Q: The target is an EthD family reductase: MIRITGTYVWREGARFDHETYEREHMALTRELLTPLGLTRLEAERFLHPKGPRAGEPVAATNAYFASLEQAQAALAQAGAQLAAHVAQYTDLQPQLRLSQLTSIA
The starting binder is a nanobody: QVQLQESGGGLVQPGGSLRLSCAASGFTFSDASMSWVRQAPGEGREWVSVITPNGGSTYYVDSVKGRFTIARDNVKNTLYLLMDSLKSDDTAVYYCAKFSLDLGGSWYYYWGQGTQVTVSS

Co-folded model of the target and the binder:
Amino acid sequence: MIRITGTYVWREGARFDHETYEREHMALTRELLTPLGLTRLEAERFLHPKGPRAGEPVAATNAYFASLEQAQAALAQAGAQLAAHVAQYTDLQPQLRLSQLTSIA
Amino acid sequence: QVQLQESGGGLVQPGGSLRLSCAASGFTFSDASMSWVRQAPGEGREWVSVITPNGGSTYYVDSVKGRFTIARDNVKNTLYLLMDSLKSDDTAVYYCAKFSLDLGGSWYYYWGQGTQVTVSS
Repeated sequence: MIRITGTYVWREGARFDHETYEREHMALTRELLTPLGLTRLEAERFLHPKGPRAGEPVAATNAYFASLEQAQAALAQAGAQLAAHVAQYTDLQPQLRLSQLTSIA
Repeated sequence: QVQLQESGGGLVQPGGSLRLSCAASGFTFSDASMSWVRQAPGEGREWVSVITPNGGSTYYVDSVKGRFTIARDNVKNTLYLLMDSLKSDDTAVYYCAKFSLDLGGSWYYYWGQGTQVTVSS
């Protein structure tokens, strides 16, 4: 199982609209990636009781695919449109990671 | 070196039409997703339209749907934006942008110099 993770890291003075991200961006992500092999989609909101400090994550998207080939094709096909939508909810850029998952117990 | 050069902007009356062009060089054009992005004075950038490498899929911001058409010519390495039924709210500098992705980092865009579109009554 392959996972694409995009993590938004807080910067002093940044803007992050969690509601638009969780509602509108996740809906767009699901719409664009489902025909490209998406099997699971998660949005993380990192909990900061006293507010985030610079360098701390505030949100992350996790998108799951059966194979590396599907994950790479999904980024190539949909990545630009997903990136274009980010400005609607934040002035941050996500840090992108690609990982292989192994189920343990 | 990635180079993007926009042309075709100008002054036009409401309801008029313009065609923007972007000549691209320094990369394999047919492998890249391309965008038109506009910026009005004192405003942030707005992604107007996106087209996939092979031209098979397009995206438009809601405010331009039905009025603007993005197209690409992968033989001539040129990106186009046909703008019809122009409104004063379409007044902006229009940029051609190349999407790039770096796994382990982030996405980023290469930008042209922009072309001014002014719609005035």
Where do they meet?

A: At a helical stretch of the target, from A71 to V86, and a nearby loop and strand, from Q93 to L98. Numbering is sequential along each chain and follows no antibody scheme. The binder's CDR2 and framework residue W47 face the helical stretch, while CDR3 spans helix, loop and strand. All structures and binding effects here are model predictions, not experimental findings.

Q: Call the best design so far the reference. Suppose someone swaps G105Y and W107Y into the binder. Is that an upgrade?

A: No, a predicted downgrade. G105 makes a backbone hydrogen bond with target L96, and W107 rests against target A83, V86, Q93 and P94. The variant has no reliable modelled placement, so neither tyrosine can be singled out.

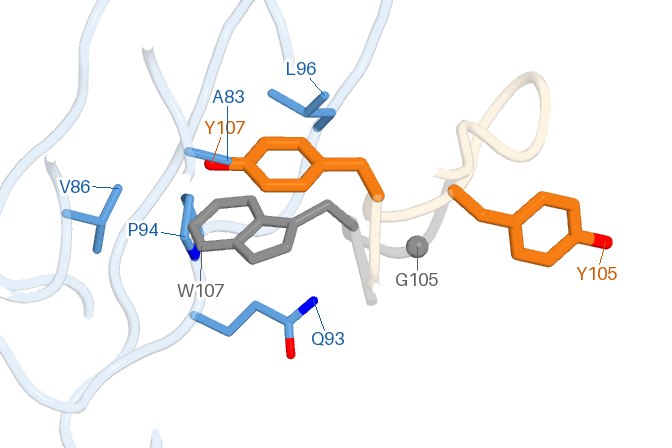
W107Y and G105Y near target A83, V86 and L96, with old side chains gray, new ones orange and target residues blue. In every panel, a dashed line is a polar contact in that particular model; the description keeps to bonds found in a majority of the models.

Q: Do Y59T and F99M make the binder stickier?

A: No, less sticky in the prediction. Y59 lies against target Q81, and F99 covers target G79, A80 and A83. Such small residues leave a shallow surface that may suit a flat ring. The replacements' contacts are uncertain.

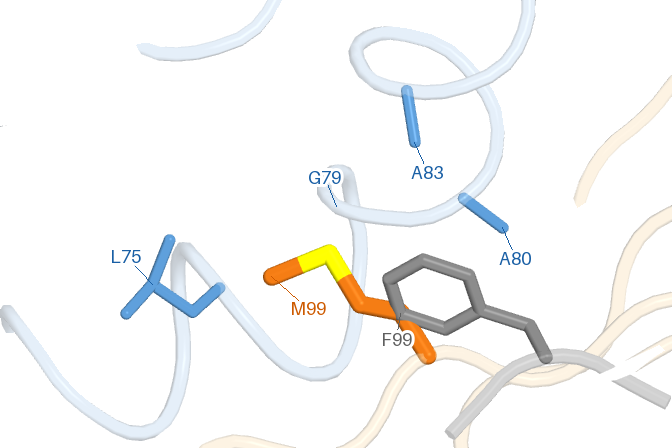
F99M beside target G79, A80 and A83.

Q: What is the net effect of P53L with F99V?

A: A predicted net loss in binding. P53 only grazes target A76, while valine may be too short to cover the helix as F99 does. That is an inference, since the variant cannot be placed reliably.

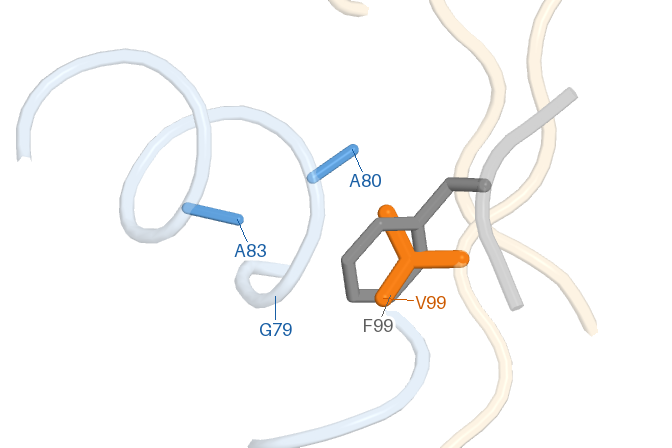
F99V beside target G79, A80 and A83.

Q: Does the variant with S33V and W107Y hold on more tightly?

A: Seemingly not; its modelled grip loosens. S33 sits at the edge of target A76 and A80, and valine removes its hydroxyl. Tyrosine offers target A83 and V86 less ring surface than tryptophan. No clear arrangement emerges to separate these effects.

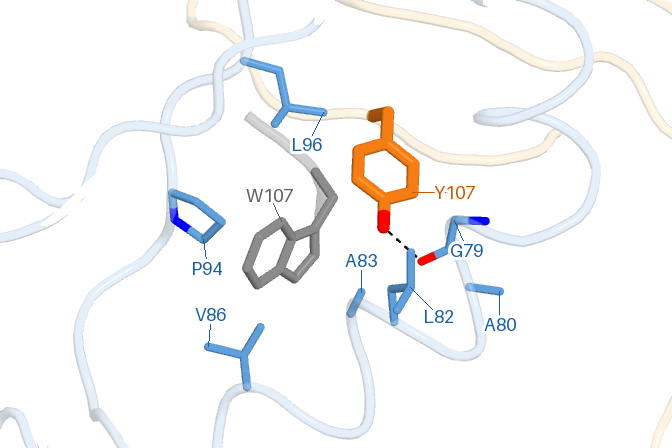
W107Y among target A83, V86 and P94.

Q: Would swapping in Y59M and Y109H be an upgrade?

A: No, a computed downgrade. The ring against target Q81 goes, and Y109, which brushes target A80, A83 and A84, becomes smaller and more polar. Where the new side chains settle is unclear.

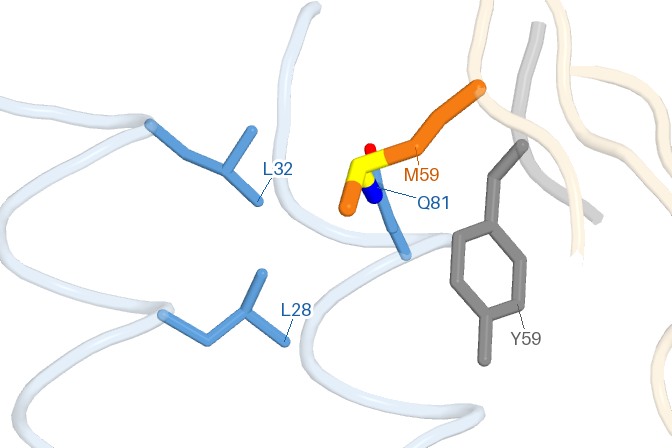
Y59M with target L28, L32 and Q81.

Q: Do V50H, Y59S and G105F make it stickier?

A: No, it is expected to be less sticky. V50 touches target A80, where histidine may be too bulky, and serine may fall short of target Q81. Phenylalanine also adds bulk by the target strand. The variant's position is too uncertain to apportion blame.

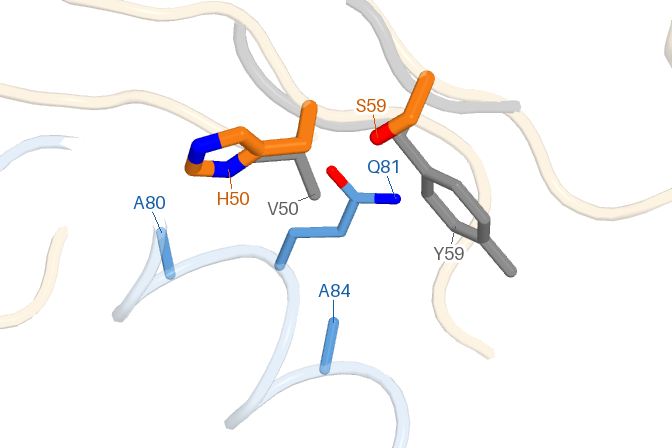
V50H and Y59S laid onto the reference pose, near target A80, Q81 and A84.

Q: What is the net effect of T52Q, G105K and W107F?

A: A predicted net gain, making this the reference. T52 only skims target Q77, whereas Q52 reaches its backbone with a hydrogen bond. K105 keeps the backbone bond to target L96. F107 covers the same patch as tryptophan, though its backbone bond to target Q93 goes, and binder L103 gains contact with target L98. No single substitution can take the credit.

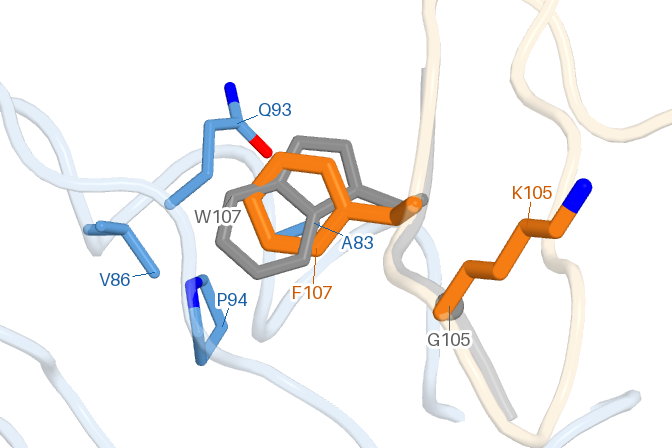
W107F and G105K with target A83, V86, Q93 and P94.

Q: Does it hold on more tightly with S106N and F107Y?

A: Seemingly not; its predicted grip loosens sharply. S106 hydrogen-bonds to target Q93 and the backbone of target P94. The longer asparagine may miss that geometry, and tyrosine brings a hydroxyl to a largely nonpolar patch, though the new contacts are unresolved.

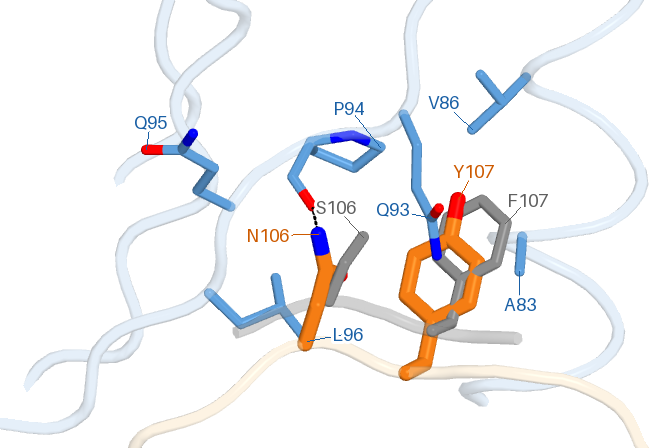
F107Y and S106N near target V86, Q93 and P94.

Q: Suppose S106Y and F107V go in. Is that an upgrade?

A: No, a large predicted downgrade, with no dependable placement. A bulky ring replaces the serine bonded to target Q93 and P94, while the ring against target A83 and V86 is removed. Either could spoil the fit.

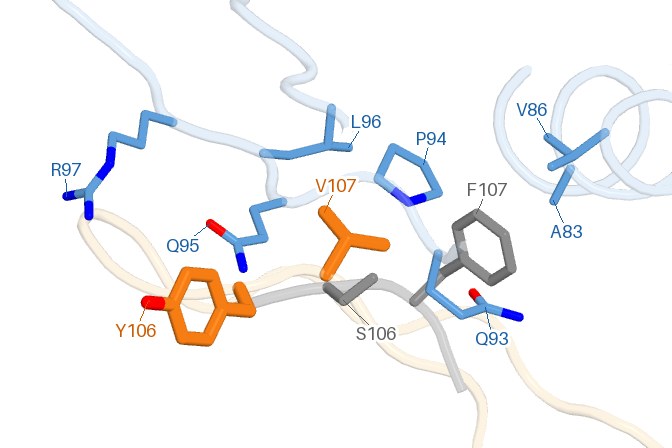
F107V and S106Y near target A83, V86, Q93 and P94.

Q: Do K105G and F107M make the binder stickier?

A: No, far less sticky, as modelled. Glycine can bond to target L96, as in the starting design, but may slacken the loop. Methionine lacks the flat face that F107 presents to target V86 and P94. Neither new residue can be located with confidence.

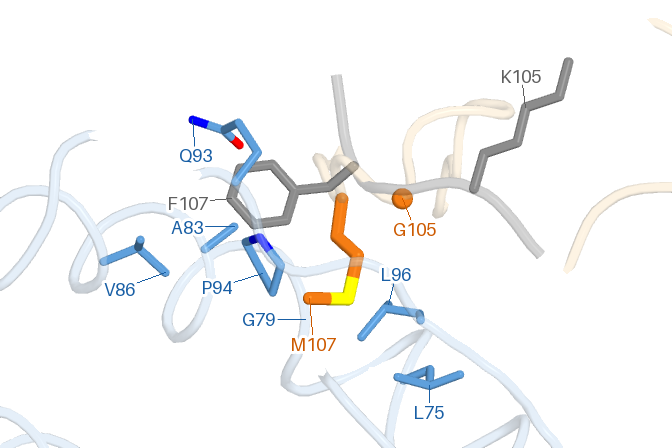
F107M and K105G with target V86, P94 and L96.

Q: What is the net effect of F99W, K105L and S106N?

A: A large computed loss. Tryptophan may crowd target G79, A80 and A83, while the other substitutions alter the segment bonded to target Q93, P94 and L96. Without a settled structure, the cause stays open.

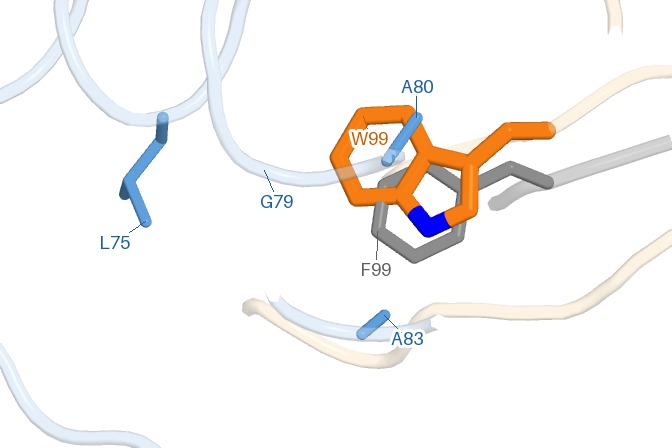
F99W beside target L75, G79, A80 and A83.

Q: Does a variant with just K105L and S106N hold on more tightly than the reference?

A: Seemingly not; its modelled grip loosens greatly, so this pair is harmful even with F99 intact. Its contacts are unclear. Disturbing the bonds from S106 to target Q93 and P94 would fit every S106N result, but that substitution never appears alone.

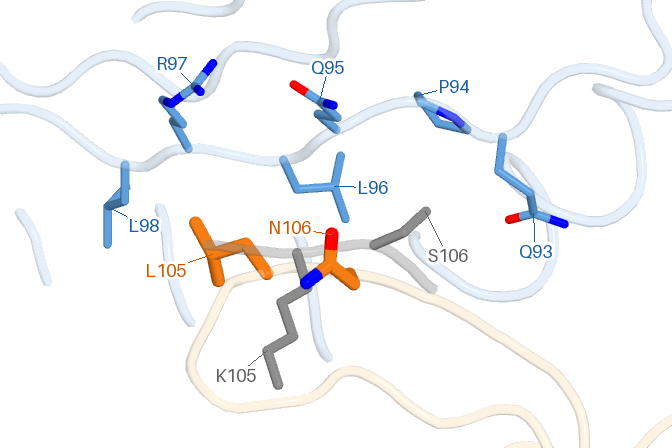
K105L and S106N laid onto the reference pose, along target Q93 to L98.

Q: Would S33H, L101V and S106D be an upgrade?

A: No, a steep predicted downgrade. Histidine adds bulk near target A76 and A80, valine shortens a side chain touching target L75 and L96, and aspartate puts a charge where serine bonds to the target backbone. All are plausible costs, but no trustworthy arrangement distinguishes them.

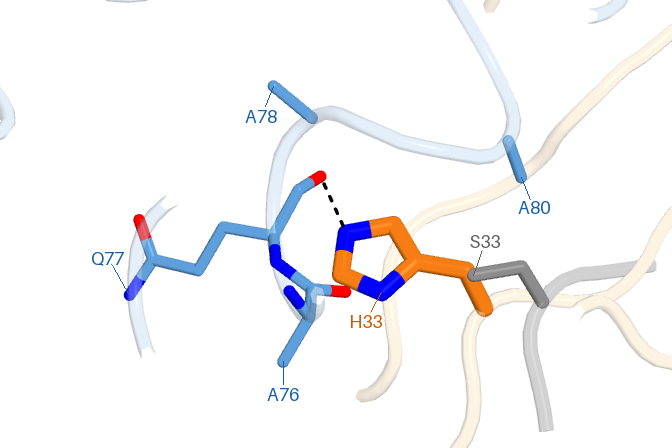
S33H beside target A76, Q77 and A80.

Q: Do Q52S and F107W make it stickier?

A: Yes, stickier by prediction, and this becomes the reference. S52 gives up the hydrogen bond to target Q77, but binder S33 now bonds to the backbone of target A76, and binder P53 meets target A76 and Q77. Perhaps the smaller residue lets these loops approach the helix. W107 keeps its patch and regains the backbone bond to target Q93. The pair comes out ahead although binder L101 loses target L96 and binder L103 loses target L75.

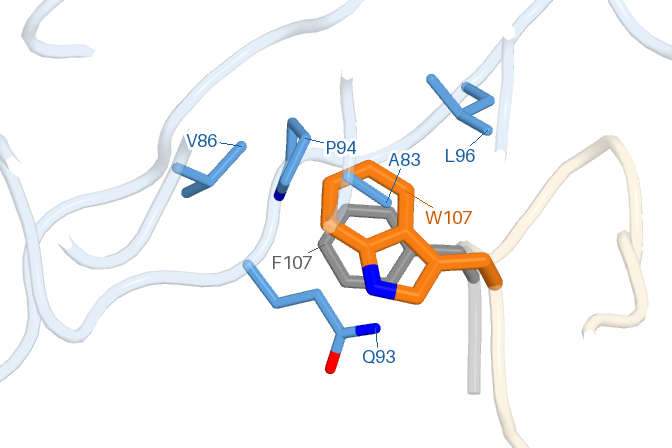
F107W among target A83, V86, Q93 and P94.

Q: What is the net effect of K105G with Y108R?

A: A large predicted loss, which the contacts do not explain. K105 bonds to target L96 through its backbone, Y108 has no consistent target contact, and the variant's placement is uncertain. An effect on loop shape is possible.

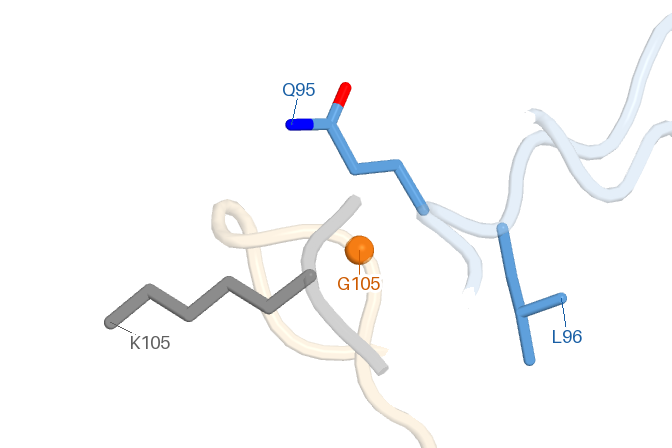
K105G beside target Q95 and L96.

Q: Does the variant with S33M, P53V and Y59D hold on more tightly?

A: Seemingly not; its computed grip is far looser. It replaces the serine bonded to target A76, the proline against target A76 and Q77, and the ring on target Q81. That may disrupt the fit along the helix, though the new contacts cannot be read reliably.

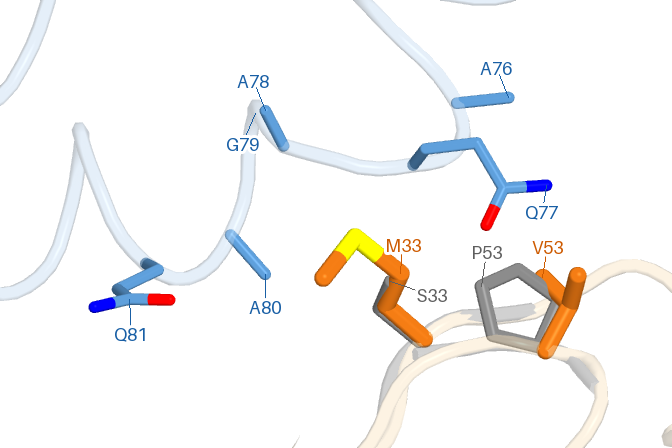
S33M and P53V laid onto the reference pose, along target A76 to Q81.

Q: Suppose someone swaps in L101I and G104Y. Is that an upgrade?

A: Yes, a predicted upgrade, and both carry forward. I101 keeps target L75 and adds target L96. Y104 trades glycine's backbone bonds to target Q95 and L96 for contact with target L98. Binder L103 gains target I4, Q72 and L75, while binder P53 and S106 lose packing against target A76 and Q93, respectively. Fuller coverage of the target's nonpolar side chains may outweigh those losses.

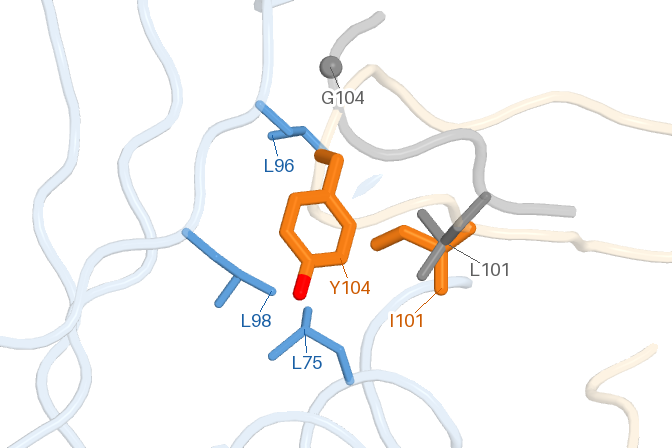
G104Y and L101I with target L75, L96 and L98.

Q: Do D102L, Y104W and W107T make it stickier?

A: No, it is predicted to be far less sticky. Threonine probably cannot span target A83, V86, Q93 and P94 as W107 does. However, a charge also disappears near target L96 and the ring by target L98 grows, and the resulting arrangement is unresolved.

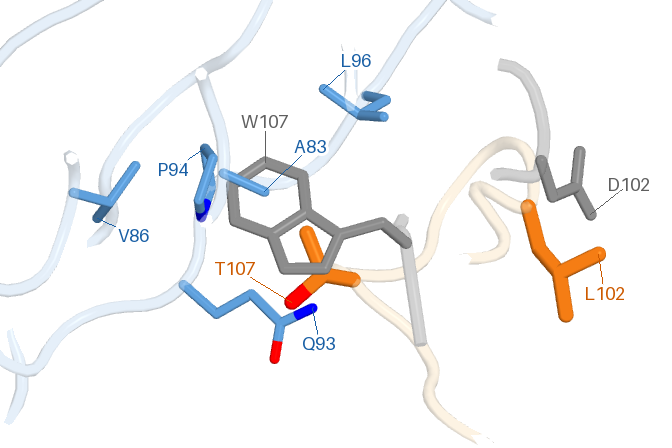
W107T and D102L laid onto the reference pose, near target V86, P94 and L96.

Q: What is the net effect of S33K, S52K and Y59Q?

A: A large net loss in predicted binding. K33 retains the bond to the backbone of target A76, but K52 finds no steady partner, and Q59 leaves target Q81 and only brushes target Q77. Binder V50, P53 and W107 lose packing against target A80, Q77 and Q93, respectively. New contacts from binder W47, S106 and W107 to target Q81, Q93 and L82 apparently do not compensate. The long lysines may shift the binder along the helix.

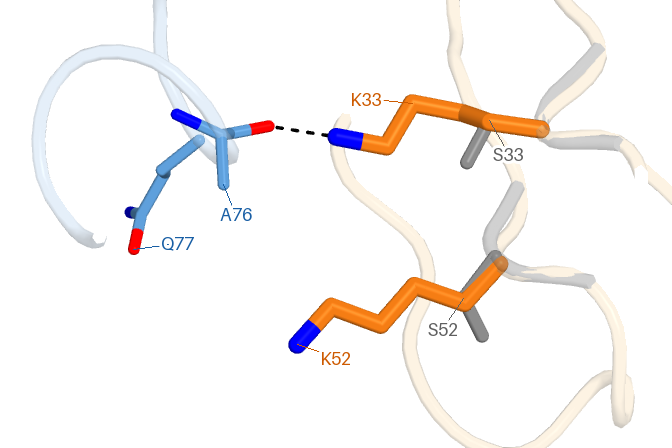
S33K and S52K near target A76 and Q77, with the reference binder laid onto the variant's pose.

Q: Which design ranks best overall?

A: The one carrying T52S, L101I, G104Y and G105K relative to the start: QVQLQESGGGLVQPGGSLRLSCAASGFTFSDASMSWVRQAPGEGREWVSVISPNGGSTYYVDSVKGRFTIARDNVKNTLYLLMDSLKSDDTAVYYCAKFSIDLYKSWYYYWGQGTQVTVSS
Its predicted binding is far better than the starting design's, and its interface is modelled with confidence.

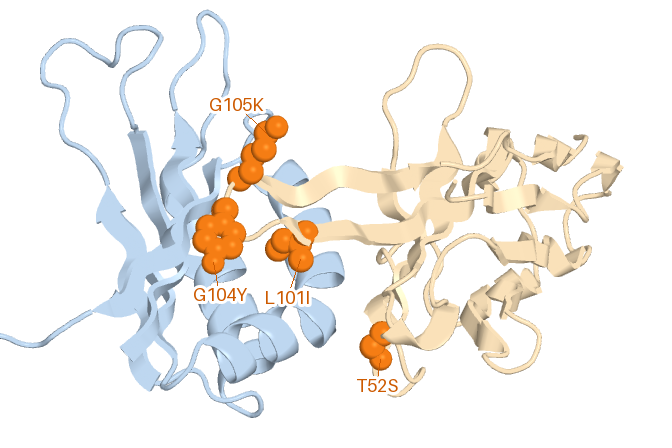
The final complex, target pale blue and binder pale orange, with side chains that differ from the start as orange spheres.

Q: What does this target want from a binder?

A: Along the target helix, the predictions favor compact binder residues at S33, V50, S52 and P53, with aromatic rings at W47, Y59 and F99. They favor a large ring at binder position 107, against target A83, V86, Q93 and P94. The best design has tryptophan there, and phenylalanine covers the same patch.

Around target L75, L96 and L98, they favor the hydrophobic surfaces of binder I101, L103 and Y104. Binder L103 and K105 pair their backbones with the target strand, while the small, polar S106 bonds to target Q93 and P94.

They disfavor variants that replace binder Y59, F99 or S106, enlarge S33, or put tyrosine or a nonaromatic residue at 107. Because the substitutions come in groups, each of these preferences is an inference from combinations.